# A nanobody at the surface of tick Cystatin-1

The starting design was a nanobody that set all three CDR loops against Cystatin-1 from Ornithodoros moubata. Numbering runs sequentially along each chain, without an antibody scheme.

Target: QRGFVGGWSQVDPKIRPDLLELAHFAVASQTAGLEYYHTVLELTKASQQVVAGVNYKLTLKVAPSKCKVSETVYSKELCQPQLNAAPKDCEAQLYVVPWRNTKEVTSFECN

Starting nanobody: QVQLVESGGGMVQPGGSLRLSCAASGFTFRESWMSWVRRAPGKGPEWVSVILPGSNPASYADSVEGRFTISRDNAKNTLYLQMNSLKPEDTALYYCAREVIGLDEDKTYWGQGTQVTVSS

Predicted starting complex, target first:
């Protein structure tokens, strides 16, 4: 069969800067219960599954940022991490179909 | 400035083959999601295929699966669509597209298109 079907494969984050954009999208969407947006310190692992779109699993290091959820719209340039914030390890899952304008965070869990 | 220039369209009989090319410039081609989209007479745009960066996995619309193959040459900044077993229903203006994924909005950049006509 042509193309990938059904399987998960690992992708090197260092050659996929588009996945760092998806990581920031994921943390920006996770505001429930937060005074400050979290931001991405590092995208450490990525896996993708090509279906009728692309499913991603992203392993992230995140930290609270300087931006209050109530006062700002998330910006990766402005929402830098707080100086003393301890990082957390999180896994985000996303479903992305750019030709249908679909970009959804389907799971976000931190340790 | 993003530029996408399609070529390789033409007239062909049913069952024939064509290979479309898209010369890309003004962006980092090898890191981009690239797609083919077609517009048949009197219809809106229909997504045909996408190729991802990295190991270059691809996905296809059901109507072309098994007949069309998308590929890219990152050294030449060129996207291709090999179209086999063409049907009259494949008659359309075919566009090369760059898909950009952003925080706030996704953007699609289009070429001018190349015409494919399949008729007896």
């Amino acid at each position: 069969q042509r193309g990938f079907v059904g399987g998960w494969s690992q992708v090197d984050p260092k050659i996929r800067p588009d996945l760092l954009e998806l990581a920031h999208f994921a943390v920006a969407s996770q505001t429930a219960g937060l005074e400050y947006y979290h931001t991405v310190l590092e995208l450490t692992k990525a896996s993708q599954q090509v279906v009728a779109g692309v499913n991603y699993k992203l392993t992230l290091k995140v930290a609270p940022s300087k931006c209050k959820v109530s006062e700002t719209v998330y910006s990766k340039e402005l929402c830098q991490p707080q100086l003393n914030a301890a990082p957390k390890d999180c896994e985000a899952q996303l479903y992305v179909v750019p030709w249908r304008n679909t970009k959804e965070v389907t799971s976000f869990e931190c340790n | 400035q993003v530029q996408l220039v399609e070529s390789g369209g033409g007239m062909v009989q049913p069952g024939g083959s064509l290979r479309l090319s898209c010369a890309a410039s003004g962006f980092t081609f090898r890191e981009s999601w690239m797609s083919w989209v077609r517009r048949a007479p009197g219809k809106g745009p229909e997504w045909v295929s996408v190729i991802l960066p990295g190991s270059n996995p691809a996905s296809y619309a059901d109507s072309v699966e098994g007949r069309f193959t998308i590929s890219r040459d990152n050294a030449k900044n060129t996207l291709y669509l090999q179209m086999n077993s063409l049907k009259p229903e494949d008659t359309a203006l075919y566009y090369c597209a760059r898909e950009v994924i952003g925080l706030d909005e996704d953007k699609t950049y289009w070429g001018q298109g190349t015409q494919v006509t399949v008729s007896s």

The binder's W33, in CDR1, lay against a largely hydrophobic patch around target V54, P98 and W99. CDR2 covered nearby strand residues, while CDR3 reached the target's helix around L22 and its K103. All structures and binding effects here were computed and would need checking by experiment.

## CDR2 and the CDR3 contacts with target K103

The first candidate made the change L52N, replacing a CDR2 leucine that rested on target V54. Predicted affinity fell sharply, and no reliable binding pose emerged. A polar amide was probably a poor partner for the valine.

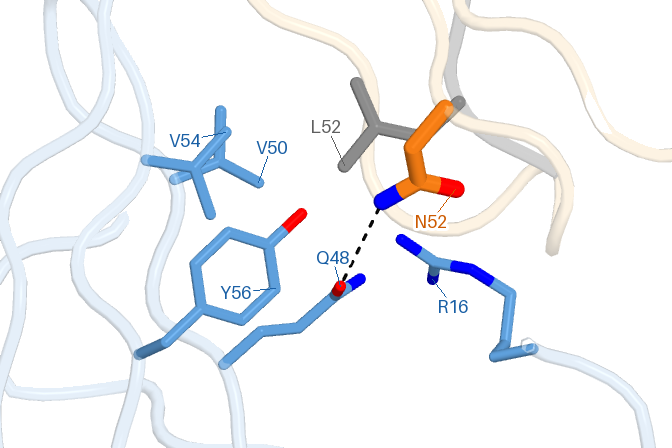
L52N near target V50, V54 and Y56, with the old side chain gray, the new one orange and target residues blue. Each close-up shows one of several predicted models, with close polar atoms joined by dashes; some don't hold up in repeat predictions, and the text doesn't count them.

P57N replaced a CDR2 proline lying against target V50. It scored about level with the incumbent, the best design so far, and was not kept. The asparagine retained that contact and hydrogen-bonded to target Q48, while nearby binder residues reached target R2 and F4, all without evident benefit.

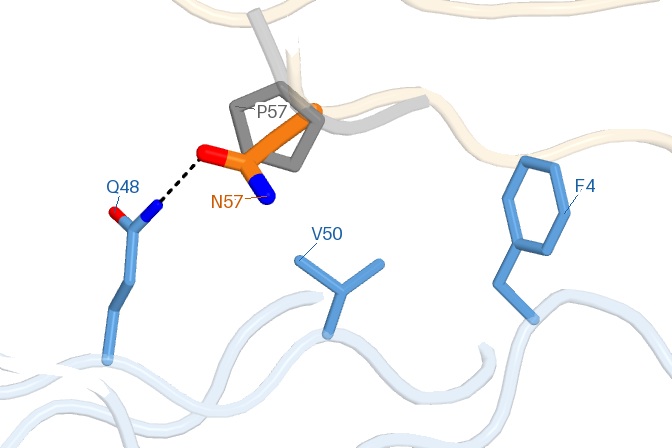
P57N beside target F4, Q48 and V50.

In CDR3, G102Y put a ring on a glycine whose backbone hydrogen-bonded to target K103. Predicted affinity was essentially unchanged, so glycine stayed. In a different pose, the tyrosine touched target D18, E21 and K103, perhaps offsetting the loss of the backbone bond.

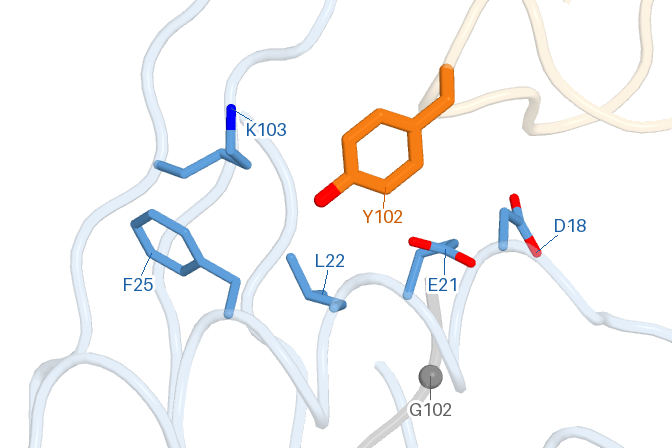
G102Y near target D18, E21 and K103, with the old binder laid onto the new pose.

The next candidate combined P53D and G54Q in CDR2 with D106E in CDR3. P53 had touched target R16, G54 had no consistent partner, and D106 formed a salt bridge with target K103. The combination scored far below the incumbent and could not be placed confidently. Replacing both a proline and a glycine may have reshaped CDR2, but no single change could be blamed.

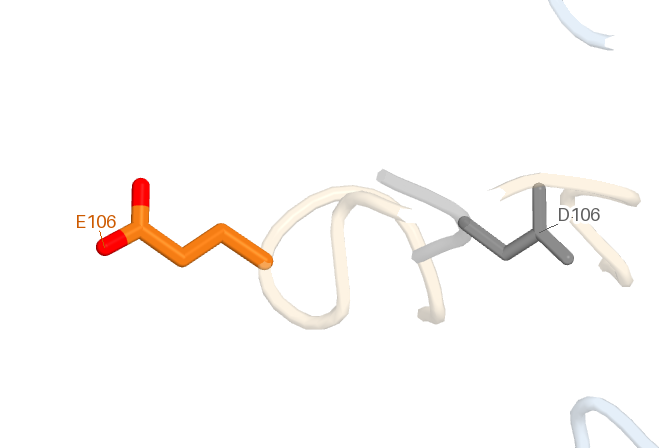
D106E, with the old binder laid onto the new pose and no target residue close enough to draw.

P57F exchanged the proline on target V50 for an aromatic residue. It was probably inferior by the score. The ring spread over target R2, G3, F4, S9, Q48 and V50, but binder E99 lost target P98 and binder I101 lost target L22. Bulk at this edge may have disturbed the seating of CDR3.

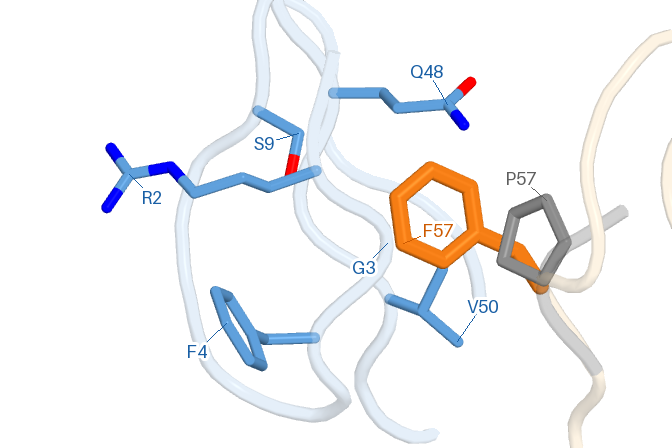
P57F among target R2, G3, F4, S9, Q48 and V50.

## The patch around target V54, P98 and W99

W33I replaced the tryptophan that hydrogen-bonded to target D18 and contacted target V54, Y56, V96, P98 and W99. Predicted affinity was lower, with no dependable pose. Isoleucine is hydrophobic too, but it lacks the indole's broad face and NH donor, which likely explained the loss.

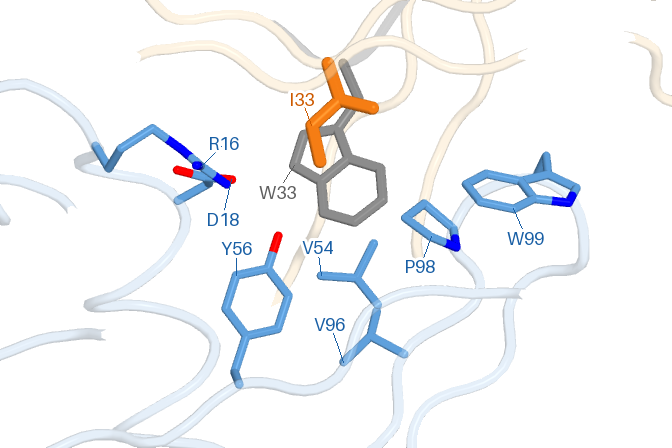
W33I amid target D18, V54, Y56, V96, P98 and W99.

E99Y changed a CDR3 glutamate that leaned on target P98. Predicted affinity rose greatly, and this candidate became the incumbent. The tyrosine kept that contact and added target W99. Aromatic rings pack well against proline and tryptophan, and removing a charge from this nonpolar neighborhood may also have helped.

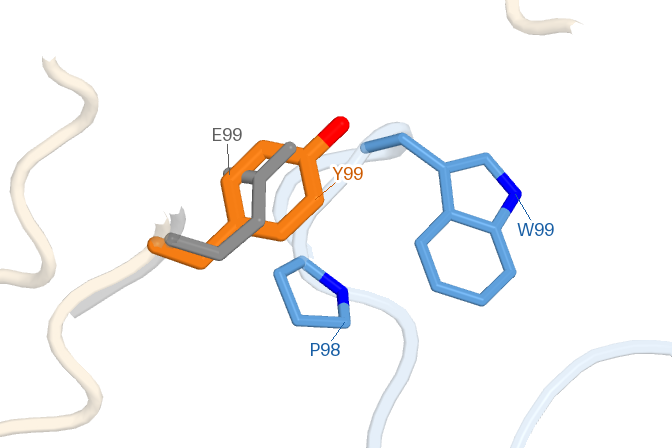
E99Y against target P98 and W99.

With Y99 in place, V50Y enlarged the binder's CDR2 valine, which touched target W99. It scored far below the incumbent. The new tyrosine reached target V54 and hydrogen-bonded to the backbone of target G53, but the pose shifted. Binder W33 and Y99 both lost target W99, and binder L103 lost target Y74, suggesting that the ring crowded an already filled space.

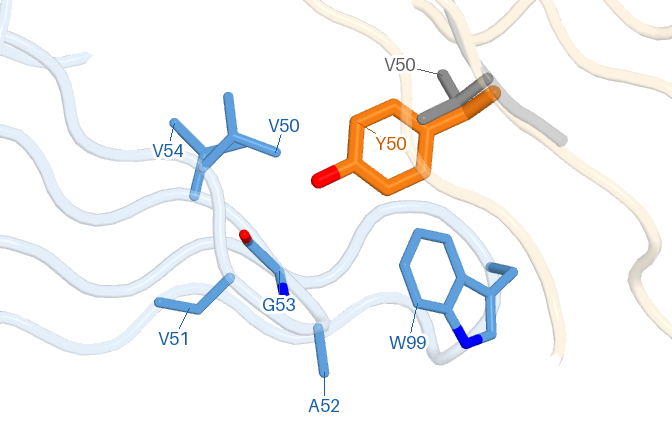
Binder V50Y near target G53, V54 and W99.

S59L altered a CDR2 serine that only grazed target V50 and V51 in the incumbent. The change was expected to reduce affinity. Leucine contacted target V50, G53 and W99, and binder Y60 gained a hydrogen bond to target R2, so the contacts did not explain the decline.

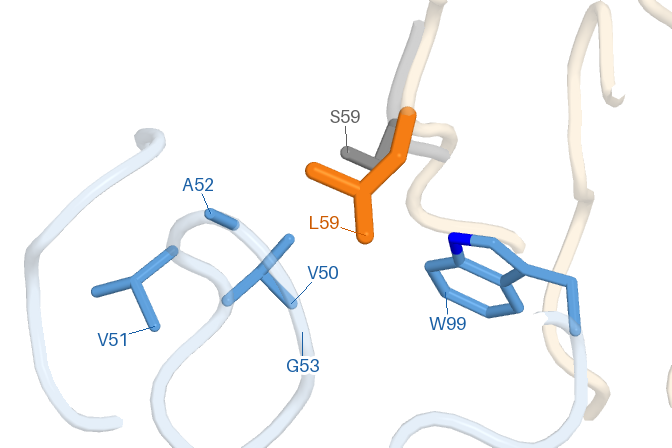
S59L beside target V50, V51, G53 and W99.

## The rim near target R16 and P17, and the helix

P53Y replaced the CDR2 proline resting on target R16. It was far inferior by the score and yielded no trustworthy pose. Proline's compact, constrained ring may have supported the loop's shape, a reading also consistent with the combination containing P53D.

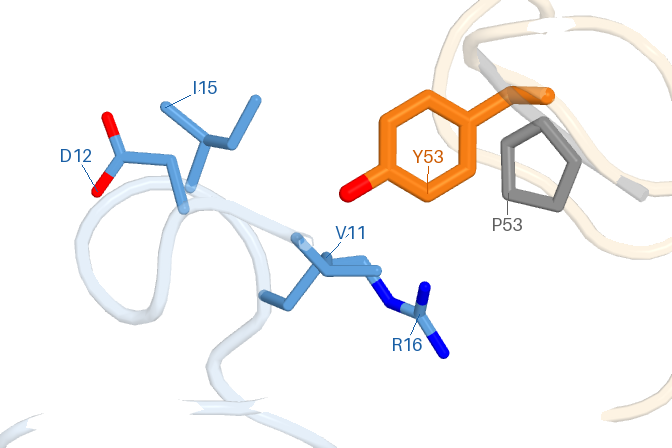
P53Y near target I15 and R16, with the old binder laid onto the new pose.

In CDR1, E31Y replaced a glutamate touching target P17. Predicted affinity held about steady, and the incumbent remained. The tyrosine added target I15, but this peripheral packing apparently contributed little.

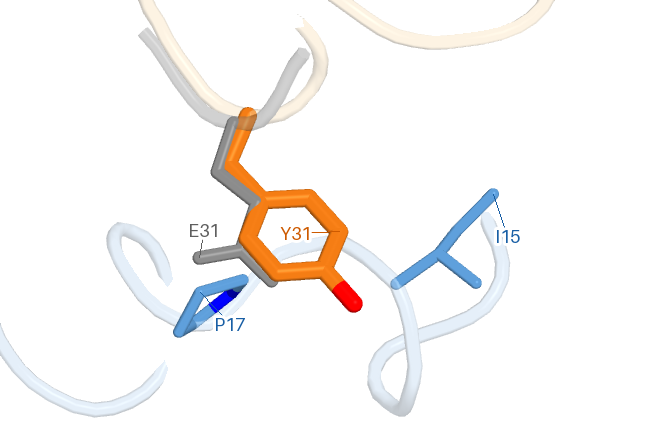
E31Y beside target I15 and P17.

E31F, P57M and I101M came together, at positions contacting target P17, target V50, and target L22 and P98, respectively. The candidate scored about the same as the incumbent and was set aside. F31 added target I15 and M57 added target Q48, while M101 lost target P98. The changes could have been individually neutral or could have cancelled out.

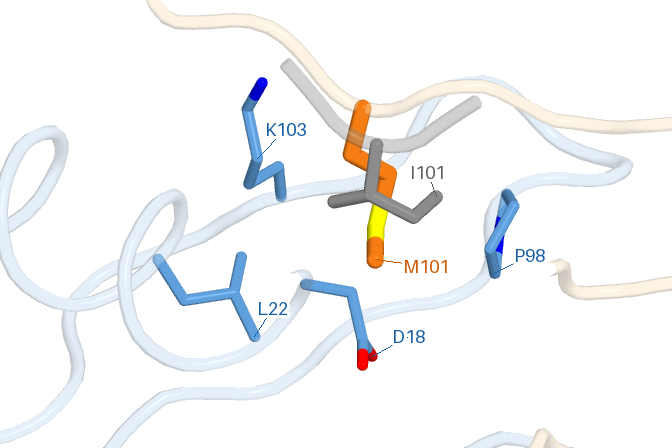
I101M near target D18, L22, P98 and K103.

Another candidate joined E31G, P57T and L103F. The glutamate had touched target P17, the proline target V50, and the CDR3 leucine target H24, F25 and Y74. Predicted affinity was higher, and all three changes were carried forward. G31 had no lasting contact, and T57 only brushed target Q48 and V50. F103 lay against target E21, H24, Y74, S75 and K76, with its backbone hydrogen-bonded to E21. That made the ring a plausible contributor, though this candidate alone could not assign credit.

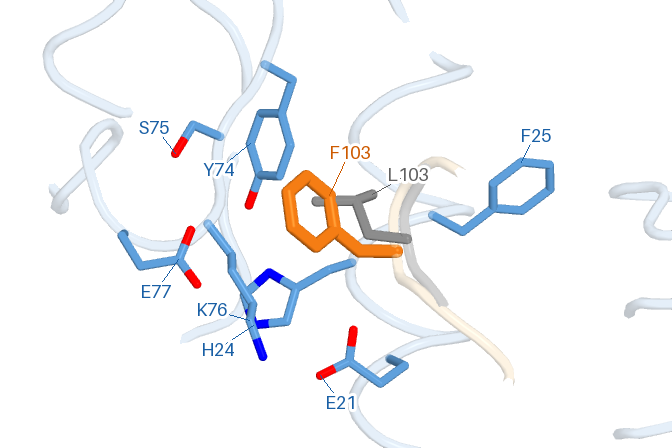
L103F among target E21, H24, F25, Y74, S75 and K76.

## Across the loops to the CDR3 tip

W33R, P53E and G102R placed charges in all three CDRs. The tryptophan had engaged target D18 and the hydrophobic patch, the proline target R16, and the glycine backbone target K103. Predicted affinity fell steeply, and the pose was unresolved. The effects could not be separated, although the earlier single changes suggested that losing W33 and P53 was costly.

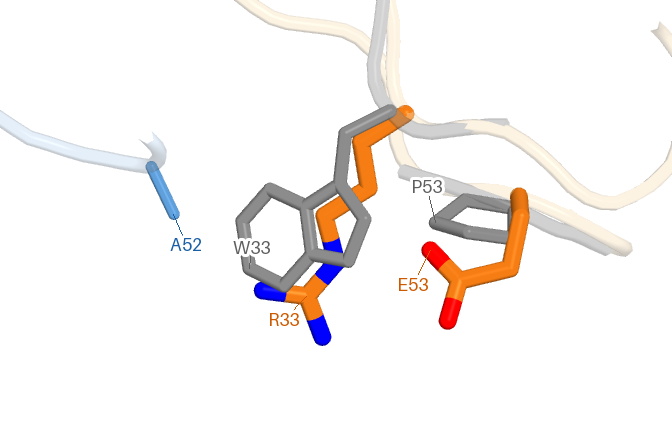
W33R and P53E with target A52, the old binder laid onto the new pose.

G102S gave a small side chain to the glycine bonded to target K103. It scored slightly above the incumbent and took its place. The backbone hydrogen bond persisted, and no new contact accounted for the gain. Serine may have steadied the loop while being small enough to avoid the rearrangement seen with tyrosine.

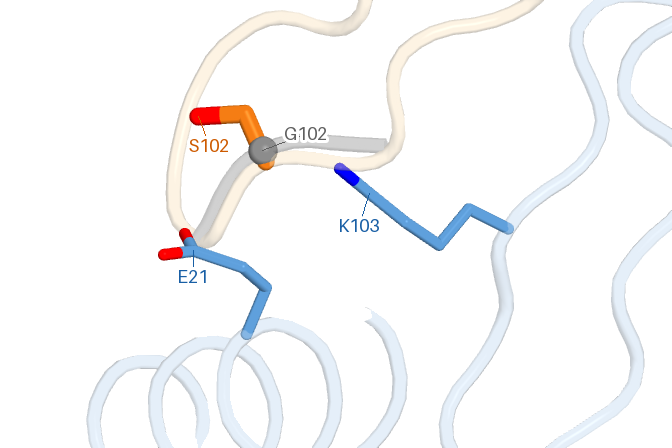
G102S beside target E21 and K103.

F103L restored leucine where the binder's ring touched target E21, H24 and the Y74 to K76 loop. Predicted affinity fell, so phenylalanine stayed. Leucine kept the backbone bond to target E21 and touched target F25, but lost packing against E21 and S75. Binder I101 also lost target D18 and P98. This reversal isolated a benefit of F103, probably from filling the space between helix and loop and helping seat its CDR3 neighbors.

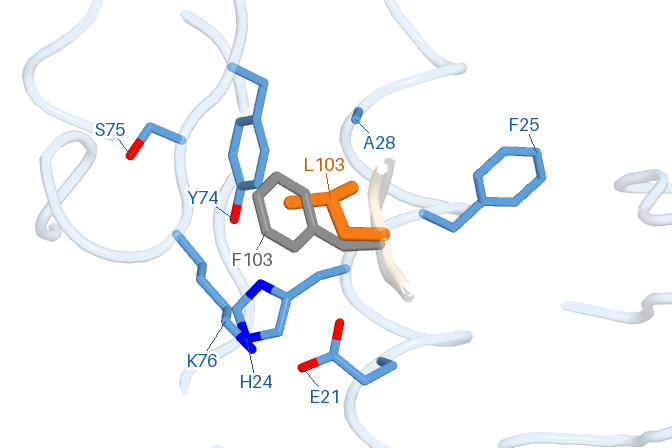
F103L among target E21, H24, F25, Y74, S75 and K76.

## The whole interface

The best design carried E31G, P57T, E99Y, G102S and L103F. It scored far above the start and had a confidently predicted interface.

Its sequence: QVQLVESGGGMVQPGGSLRLSCAASGFTFRGSWMSWVRRAPGKGPEWVSVILPGSNTASYADSVEGRFTISRDNAKNTLYLQMNSLKPEDTALYYCARYVISFDEDKTYWGQGTQVTVSS

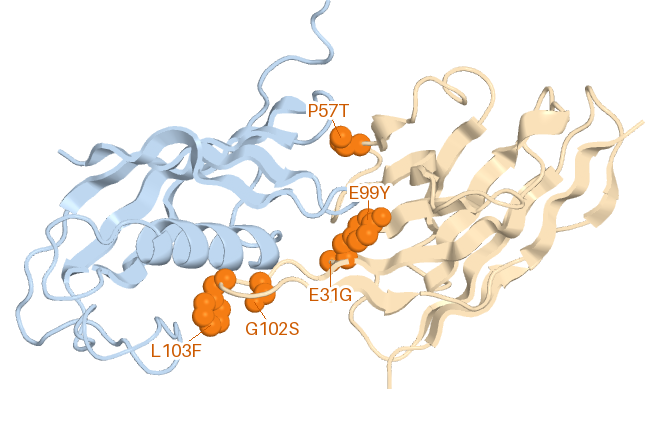
The final complex, with the target pale blue, the binder pale orange and side chains that differ from the start as orange spheres.

The predictions favored a closely fitted hydrophobic center. Binder W33 spanned the patch and hydrogen-bonded to target D18, while an aromatic Y99 met target P98 and W99. Framework W47 and a small binder V50 also lined target W99, a nonpolar L52 covered target V54, and P53 sat by target R16.

In CDR3, they favored phenylalanine over leucine at binder position 103 and, slightly, serine over glycine at 102. Binder I101 supplied aliphatic packing against target D18, L22 and P98. Target K103 was held by the backbones of binder S102 and D104 and a salt bridge from binder D106, although neither aspartate was tested alone.

The predictions argued against a polar residue at binder position 52, extra bulk at 50, leucine at 59, probably a large ring at 57, and replacing W33 or P53. Added rim contacts from positions 31 and 57 brought no predicted gain, so where a side chain packed seemed to matter more than how much it touched.